Q: The target is the bacterial thiamine biosynthesis protein ThiS: MITVNNRDQLDWTENMTVRDILKLMGHTYSLITVTVNDQLVEDEDYDSFIVPDHAFVSVFHLAHGG
The starting binder is a nanobody: EVQLVESGGRLVRTGGSLRLSCAASGFTSSNYAIGWFRQAPGKEREVVAAIFSDGGGTWHADFVKGRFTISRDNAKNTVYLQMNSLKPEDTAVYYCAASERPYYIKERSYTYWGQGTQVTVSS
How does it sit on the target?

A: The predictions do not settle on a placement for it. All structures and binding effects here are inferred by computation, not observed in experiments. Residues are numbered sequentially along each chain, not by an antibody scheme.

Q: What does G57T+S109Y, in the binder's CDR2 and CDR3 loops respectively, do to that start?

A: The pair is predicted to strengthen binding greatly and becomes the baseline, on which further mutations are built and judged. The nanobody now has a defined position: its Thr57 rests on target Pro52, while its Tyr109 lies against Asp45, in a target helix, and hydrogen-bonds to it. Both larger side chains offer new contact surface, but their contributions cannot be separated.

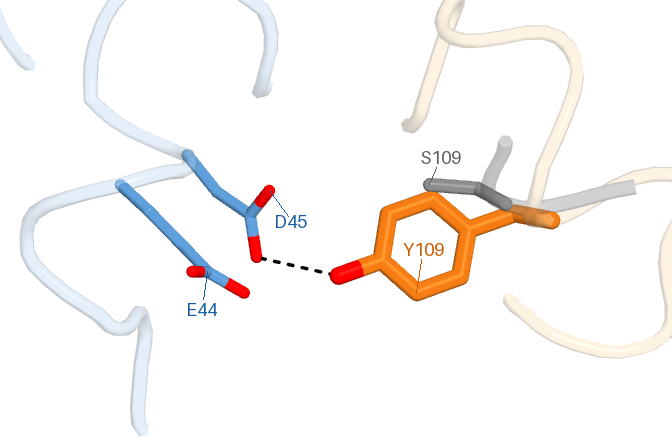
S109Y near target Glu44 and Asp45, with the old side chain gray, the new one orange and target residues blue. In every panel, a dashed line is a polar contact in that particular model; the text goes by what most predictions agree on, which may be fewer bonds.

Q: What about P102I in CDR3?

A: Computed binding goes up, and this design becomes the baseline. Like the proline, Ile102 only grazes target Gln39 and Phe49, so contacts do not explain the gain. Isoleucine branches close to the backbone and favors extended conformations, which may suit this stretch of the loop.

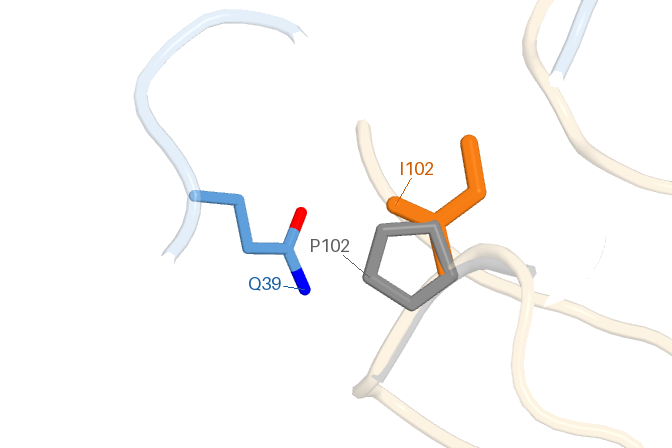
P102I beside target Gln39.

Q: And an aromatic ring at the same position, I102Y?

A: That is expected to reduce affinity sharply, so Ile102 stays. Tyrosine makes the same marginal contact with target Gln39 and Phe49. Its extra bulk adds no packing and may be hard for the loop to accommodate, though the contacts show no cause.

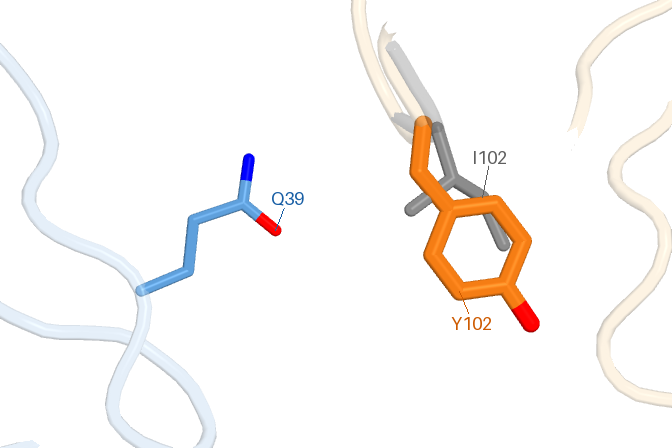
I102Y beside target Gln39.

Q: How does I105G, further along CDR3, fare?

A: It is predicted to weaken binding greatly and is not kept. In the baseline, Ile105 nestles against Ser48 and Ile50 in a target loop, and its backbone hydrogen-bonds to that of Ser48. With glycine, the binder has no reliable placement. Removing the side chain probably costs hydrophobic packing and loosens the backbone that makes this bond.

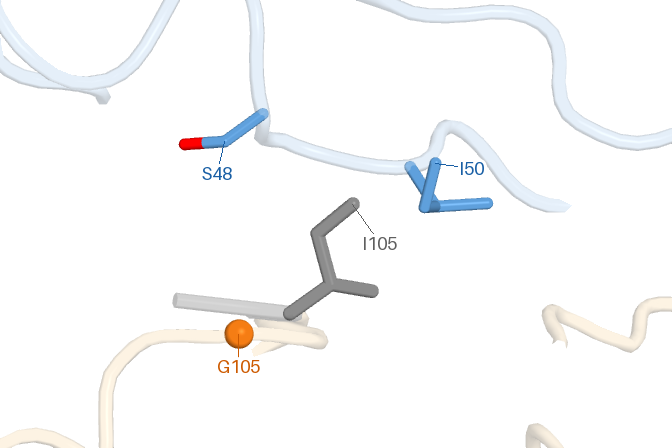
I105G with target Ser48 and Ile50.

Q: What happens next door with Y104N?

A: Computed binding is about unchanged, and the baseline keeps Tyr104. The tyrosine leans on target Asp45 and Phe49, whereas asparagine touches target Ser48 and hydrogen-bonds to it. Binder Arg101 and Lys106 also gain salt bridges to Asp45, so new polar contacts may offset the loss of the ring.

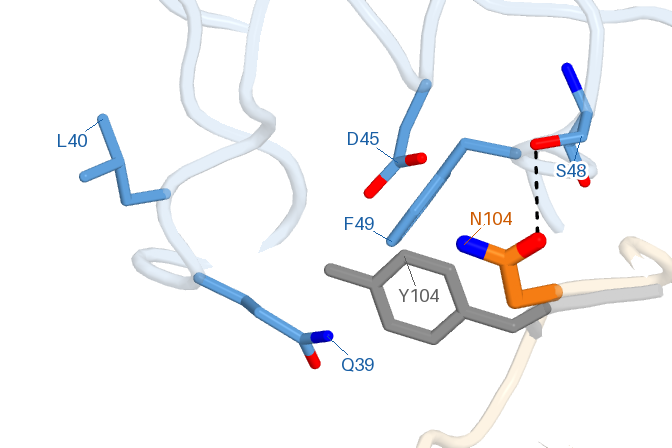
Y104N among target Gln39, Leu40, Asp45, Ser48 and Phe49.

Q: What does a design with two CDR3 mutations, I105F+R108N, give?

A: Computed binding goes down, and neither is carried forward. Phe105 preserves the isoleucine's contacts and also reaches target Asp47. However, binder Arg108 forms salt bridges with Glu44 and Asp45 on the target helix, while neutral Asn108 makes no lasting contact. Losing that charge pairing is a plausible cause, although the larger residue at 105 could contribute.

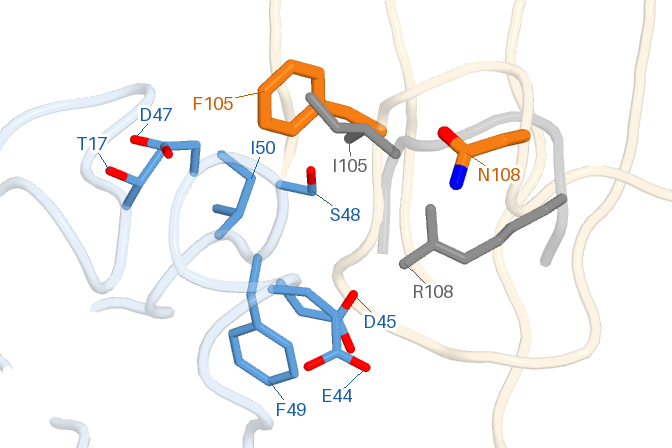
I105F+R108N with target residues including Glu44, Asp45, Asp47, Ser48 and Ile50.

Q: How about K106S, also in CDR3?

A: It is expected to enhance affinity and joins the baseline. Lys106 lies against target Ser48, which the shorter serine hardly reaches, and binder Arg108 gains packing against target Glu44. Removing a long, positive neighbor may let the arginine settle more closely onto the acidic helix.

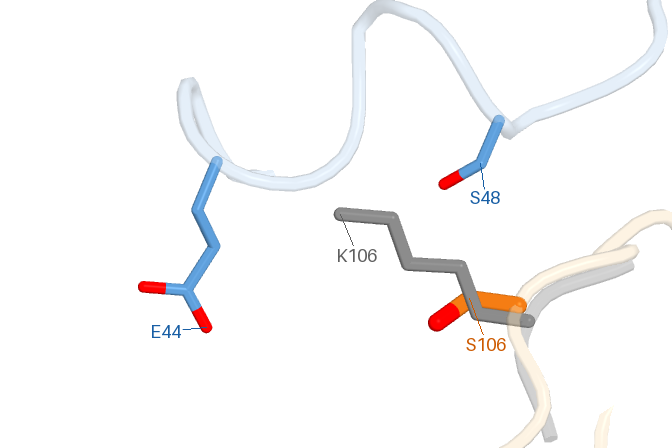
K106S near target Glu44 and Ser48.

Q: What is the effect of Y103I in the same loop?

A: Computed binding drops steeply, so Tyr103 remains. The tyrosine sits against target Phe49 and Pro52 and makes a backbone-to-backbone hydrogen bond with target Ile50. With isoleucine, the binder's position becomes uncertain. Hydrophobicity alone seems insufficient here, perhaps because a flat ring fits those two target rings better than a branched chain does.

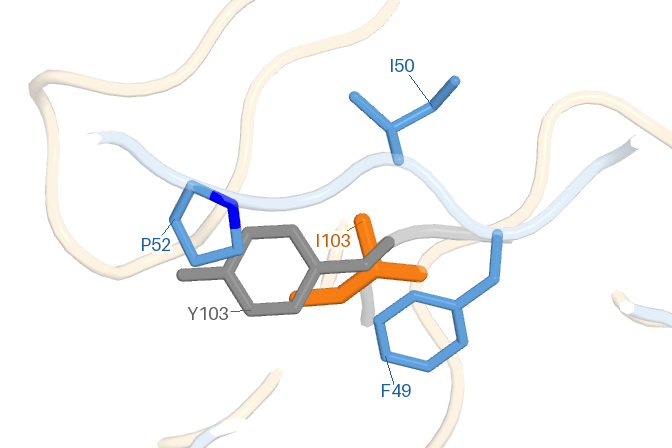
Y103I with target Phe49, Ile50 and Pro52.

Q: And F52L+I105R, which changes both CDR2 and CDR3?

A: This design is predicted to weaken binding severely, and the baseline stands. Binder Phe52 and Ile105 both touch target Ile50, and with the two replaced, no dependable arrangement emerges. Shrinking one hydrophobic partner and giving the other a charge probably disrupts the packing around Ile50, but neither mutation can be blamed alone.

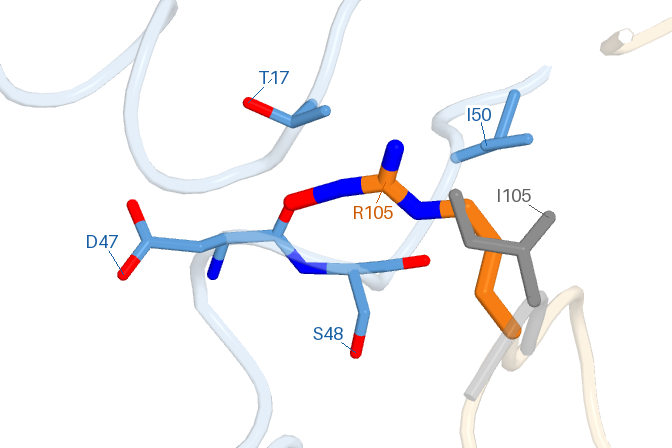
I105R near target Thr17, Asp47, Ser48 and Ile50.

Q: What does Y103R do?

A: It is expected to reduce affinity greatly and is set aside. Arg103 still touches target Phe49 and Pro52 and keeps the backbone bond to target Ile50, but binder Thr57 loses contact with Pro52. A flexible, charged side chain seems a poor substitute for a ring on this nonpolar patch.

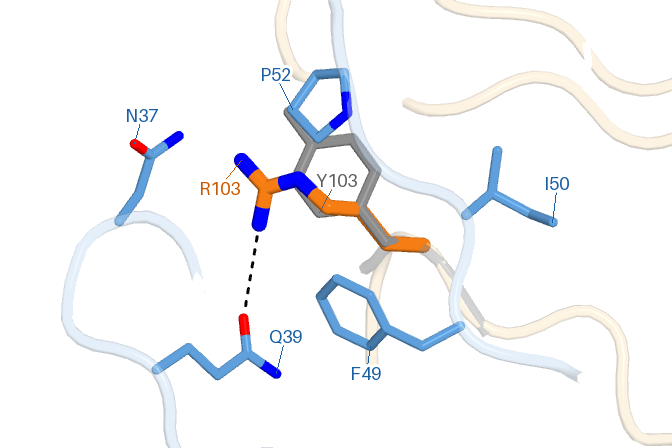
Y103R among target Asn37, Gln39, Phe49, Ile50 and Pro52.

Q: I102L exchanges one isomer for another. How does it compare?

A: It is predicted to weaken binding, so Ile102 is retained. Leucine brushes target Gln39 and Phe49 just as lightly, while binder Arg108 loses its packing on target Glu44. Since proline, tyrosine and leucine all trail isoleucine with similar direct contacts, this position may act through loop shape.

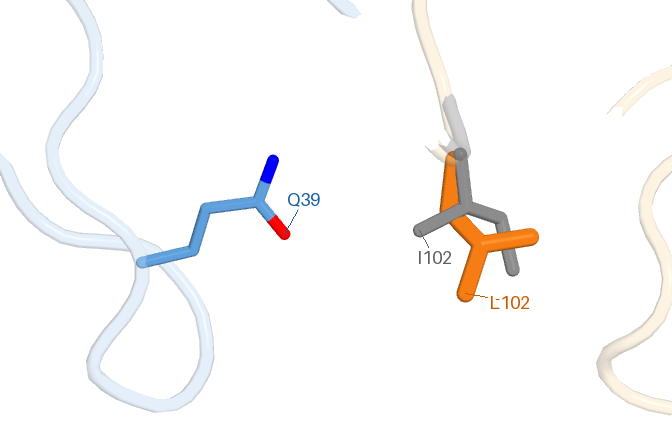
I102L beside target Gln39.

Q: What comes of Y109H?

A: Expected affinity stays about level, and Tyr109 stays in the baseline. Histidine keeps the hydrogen bond to target Asp45 without the tyrosine's packing against it. That suggests the packing is dispensable when a polar ring can still bond to the aspartate.

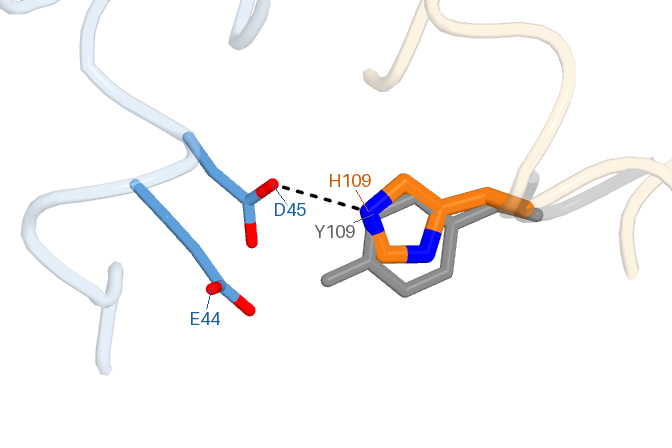
Y109H near target Glu44 and Asp45.

Q: What if Y103R comes with a second mutation, as Y103R+I105L?

A: Computed binding goes far down, and the pair is dropped. Arg103 keeps the tyrosine's contacts and adds packing on target Ile50 and another hydrogen bond to its backbone, while binder Tyr104 gains a bond to the backbone of target Leu40. Leu105 retains the backbone bond to target Ser48 but packs only against Ile50, and binder Thr57 again leaves target Pro52. Y103R alone also carries a large penalty, so leucine's own effect is unclear.

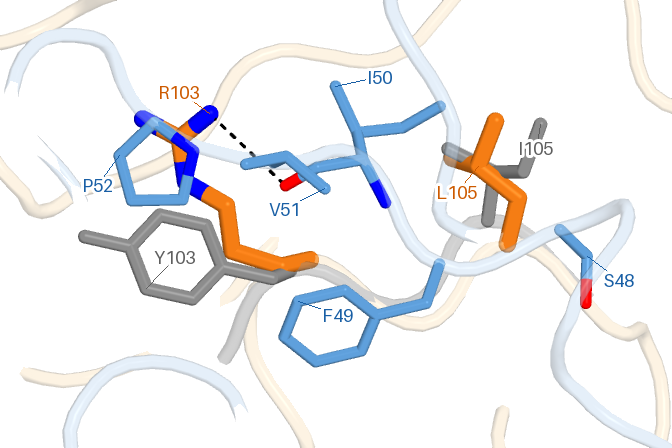
Y103R+I105L along target Ser48 to Pro52.

Q: How does R108K turn out?

A: Predicted binding holds roughly steady, leaving the baseline as it is. Lysine gives up the arginine's packing against target Glu44 but keeps the salt bridges to Glu44 and Asp45. Positive charge appears to matter more here than the shape of the group carrying it.

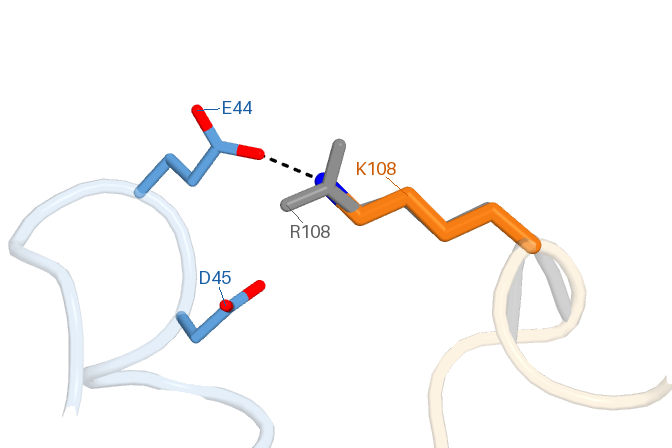
R108K with target Glu44 and Asp45.

Q: What about small polar residues in CDR3, with Y104S+I105T?

A: They are expected to reduce affinity markedly and are not adopted. Tyr104's packing on target Asp45 and Phe49 gives way to faint contacts with target Ser48, Phe49 and Ile50. Thr105 keeps the backbone bond and the Ile50 contact, but trades packing on Ser48 for another hydrogen bond. Elsewhere, binder Thr58 gains a hydrogen bond to target Glu14, and binder Arg108 stops packing against target Glu44. The added bonds apparently cannot repay the lost packing.

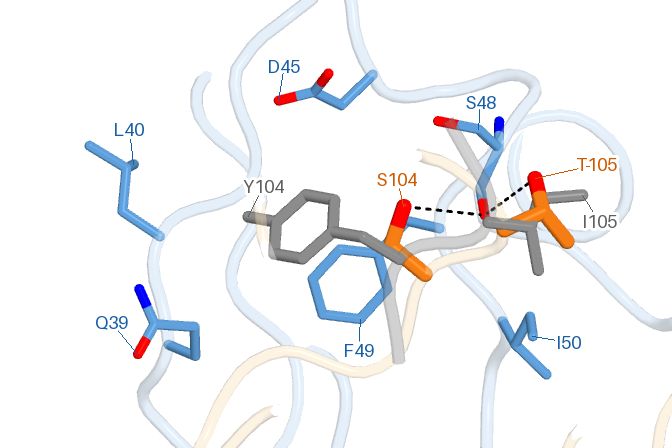
Y104S+I105T with target residues including Asp45, Ser48, Phe49 and Ile50.

Q: And opposite charges side by side, Y103D+Y104R?

A: That design is predicted to weaken binding greatly, so both tyrosines stay. Each new residue touches target Phe49 and hydrogen-bonds to target Gln39, and Arg104 forms a salt bridge with target Asp45. Asp103 keeps the backbone bond to target Ile50 but does not reach Pro52. Placing charges against a nonpolar surface probably costs more than the new bonds return, though each mutation's share is unknown.

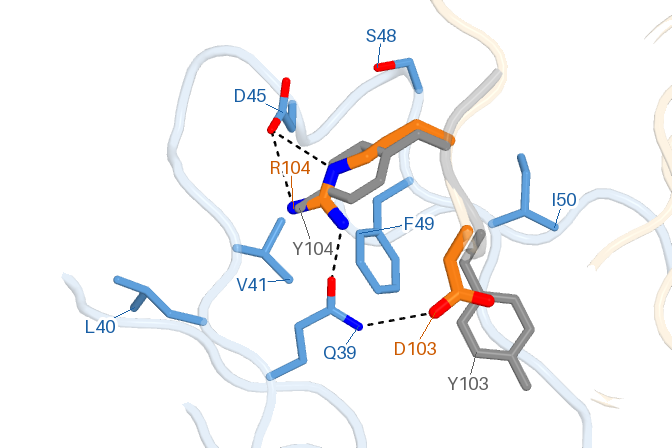
Y103D+Y104R with target residues including Gln39, Asp45, Phe49 and Ile50.

Q: What does removing the hydroxyl with Y103F do?

A: Computed binding is much the same, and the baseline keeps Tyr103. Phenylalanine reproduces the contacts with target Phe49, Pro52 and the Ile50 backbone, although binder Arg108 loses its packing on target Glu44. The ring, more than the hydroxyl, seems to be what counts.

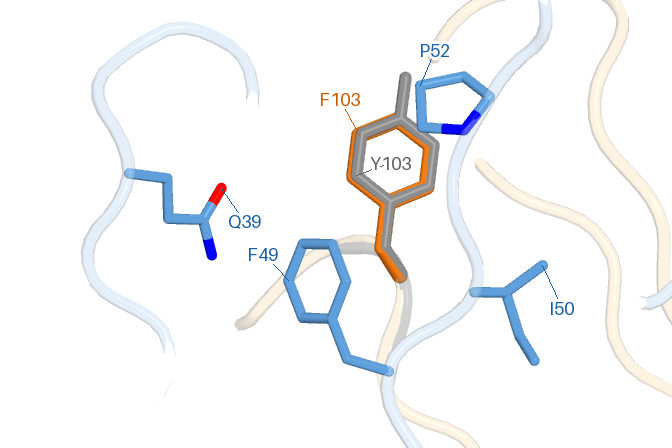
Y103F among target Gln39, Phe49, Ile50 and Pro52.

Q: And a different ring, Y103H?

A: It is expected to reduce affinity and is not kept. His103 has the same target partners as tyrosine, but binder Thr57 loses touch with target Pro52. A smaller, more polar ring may cover this patch less well, though the penalty is milder than with isoleucine or arginine.

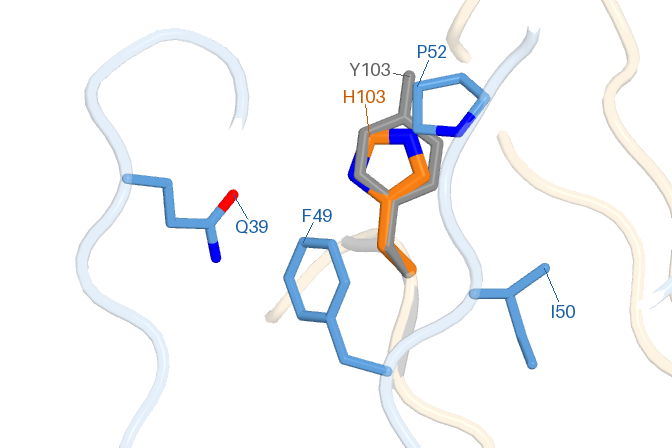
Y103H among target Gln39, Phe49, Ile50 and Pro52.

Q: Which design is best overall?

A: It is G57T+P102I+K106S+S109Y, which has a confidently modelled interface and far stronger predicted binding than the start. Its sequence is: EVQLVESGGRLVRTGGSLRLSCAASGFTSSNYAIGWFRQAPGKEREVVAAIFSDGGTTWHADFVKGRFTISRDNAKNTVYLQMNSLKPEDTAVYYCAASERIYYISERYYTYWGQGTQVTVSS

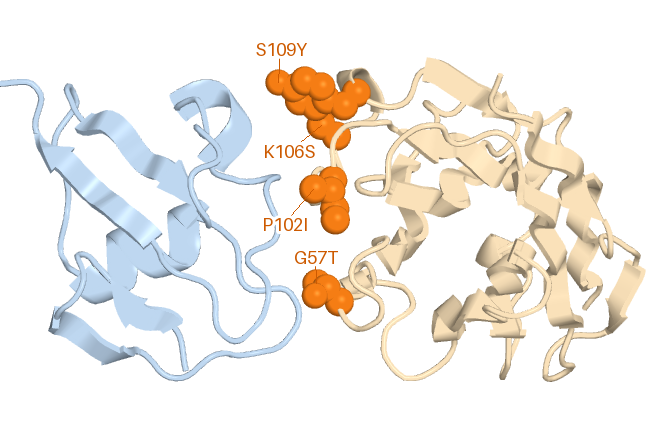
The whole final complex, with the target pale blue, the binder pale orange and side chains that differ from the start as orange spheres.

Q: What does this target want from a binder?

A: The predictions favor a CDR3 that pairs its backbone with target Ser48 and Ile50 and covers the nearby nonpolar surface, using tyrosine or phenylalanine at binder position 103 and isoleucine at 105. CDR2 completes the cover, with Phe52 and Trp59 on target Ile50 and Thr57 on target Pro52. Trp59 and the backbone of framework His60 also engage target Asn15.

Opposite target Glu44 and Asp45, they favor a positive residue at binder position 108 and a hydrogen-bonding ring, tyrosine or histidine, at 109. Position 104 accepts tyrosine or asparagine, while Ile102 and Ser106 are preferred despite little direct contact.

They disfavor charged, aliphatic or smaller polar residues at 103, glycine at 105, and combinations that exchange central packing for polar contacts, even when new hydrogen bonds appear.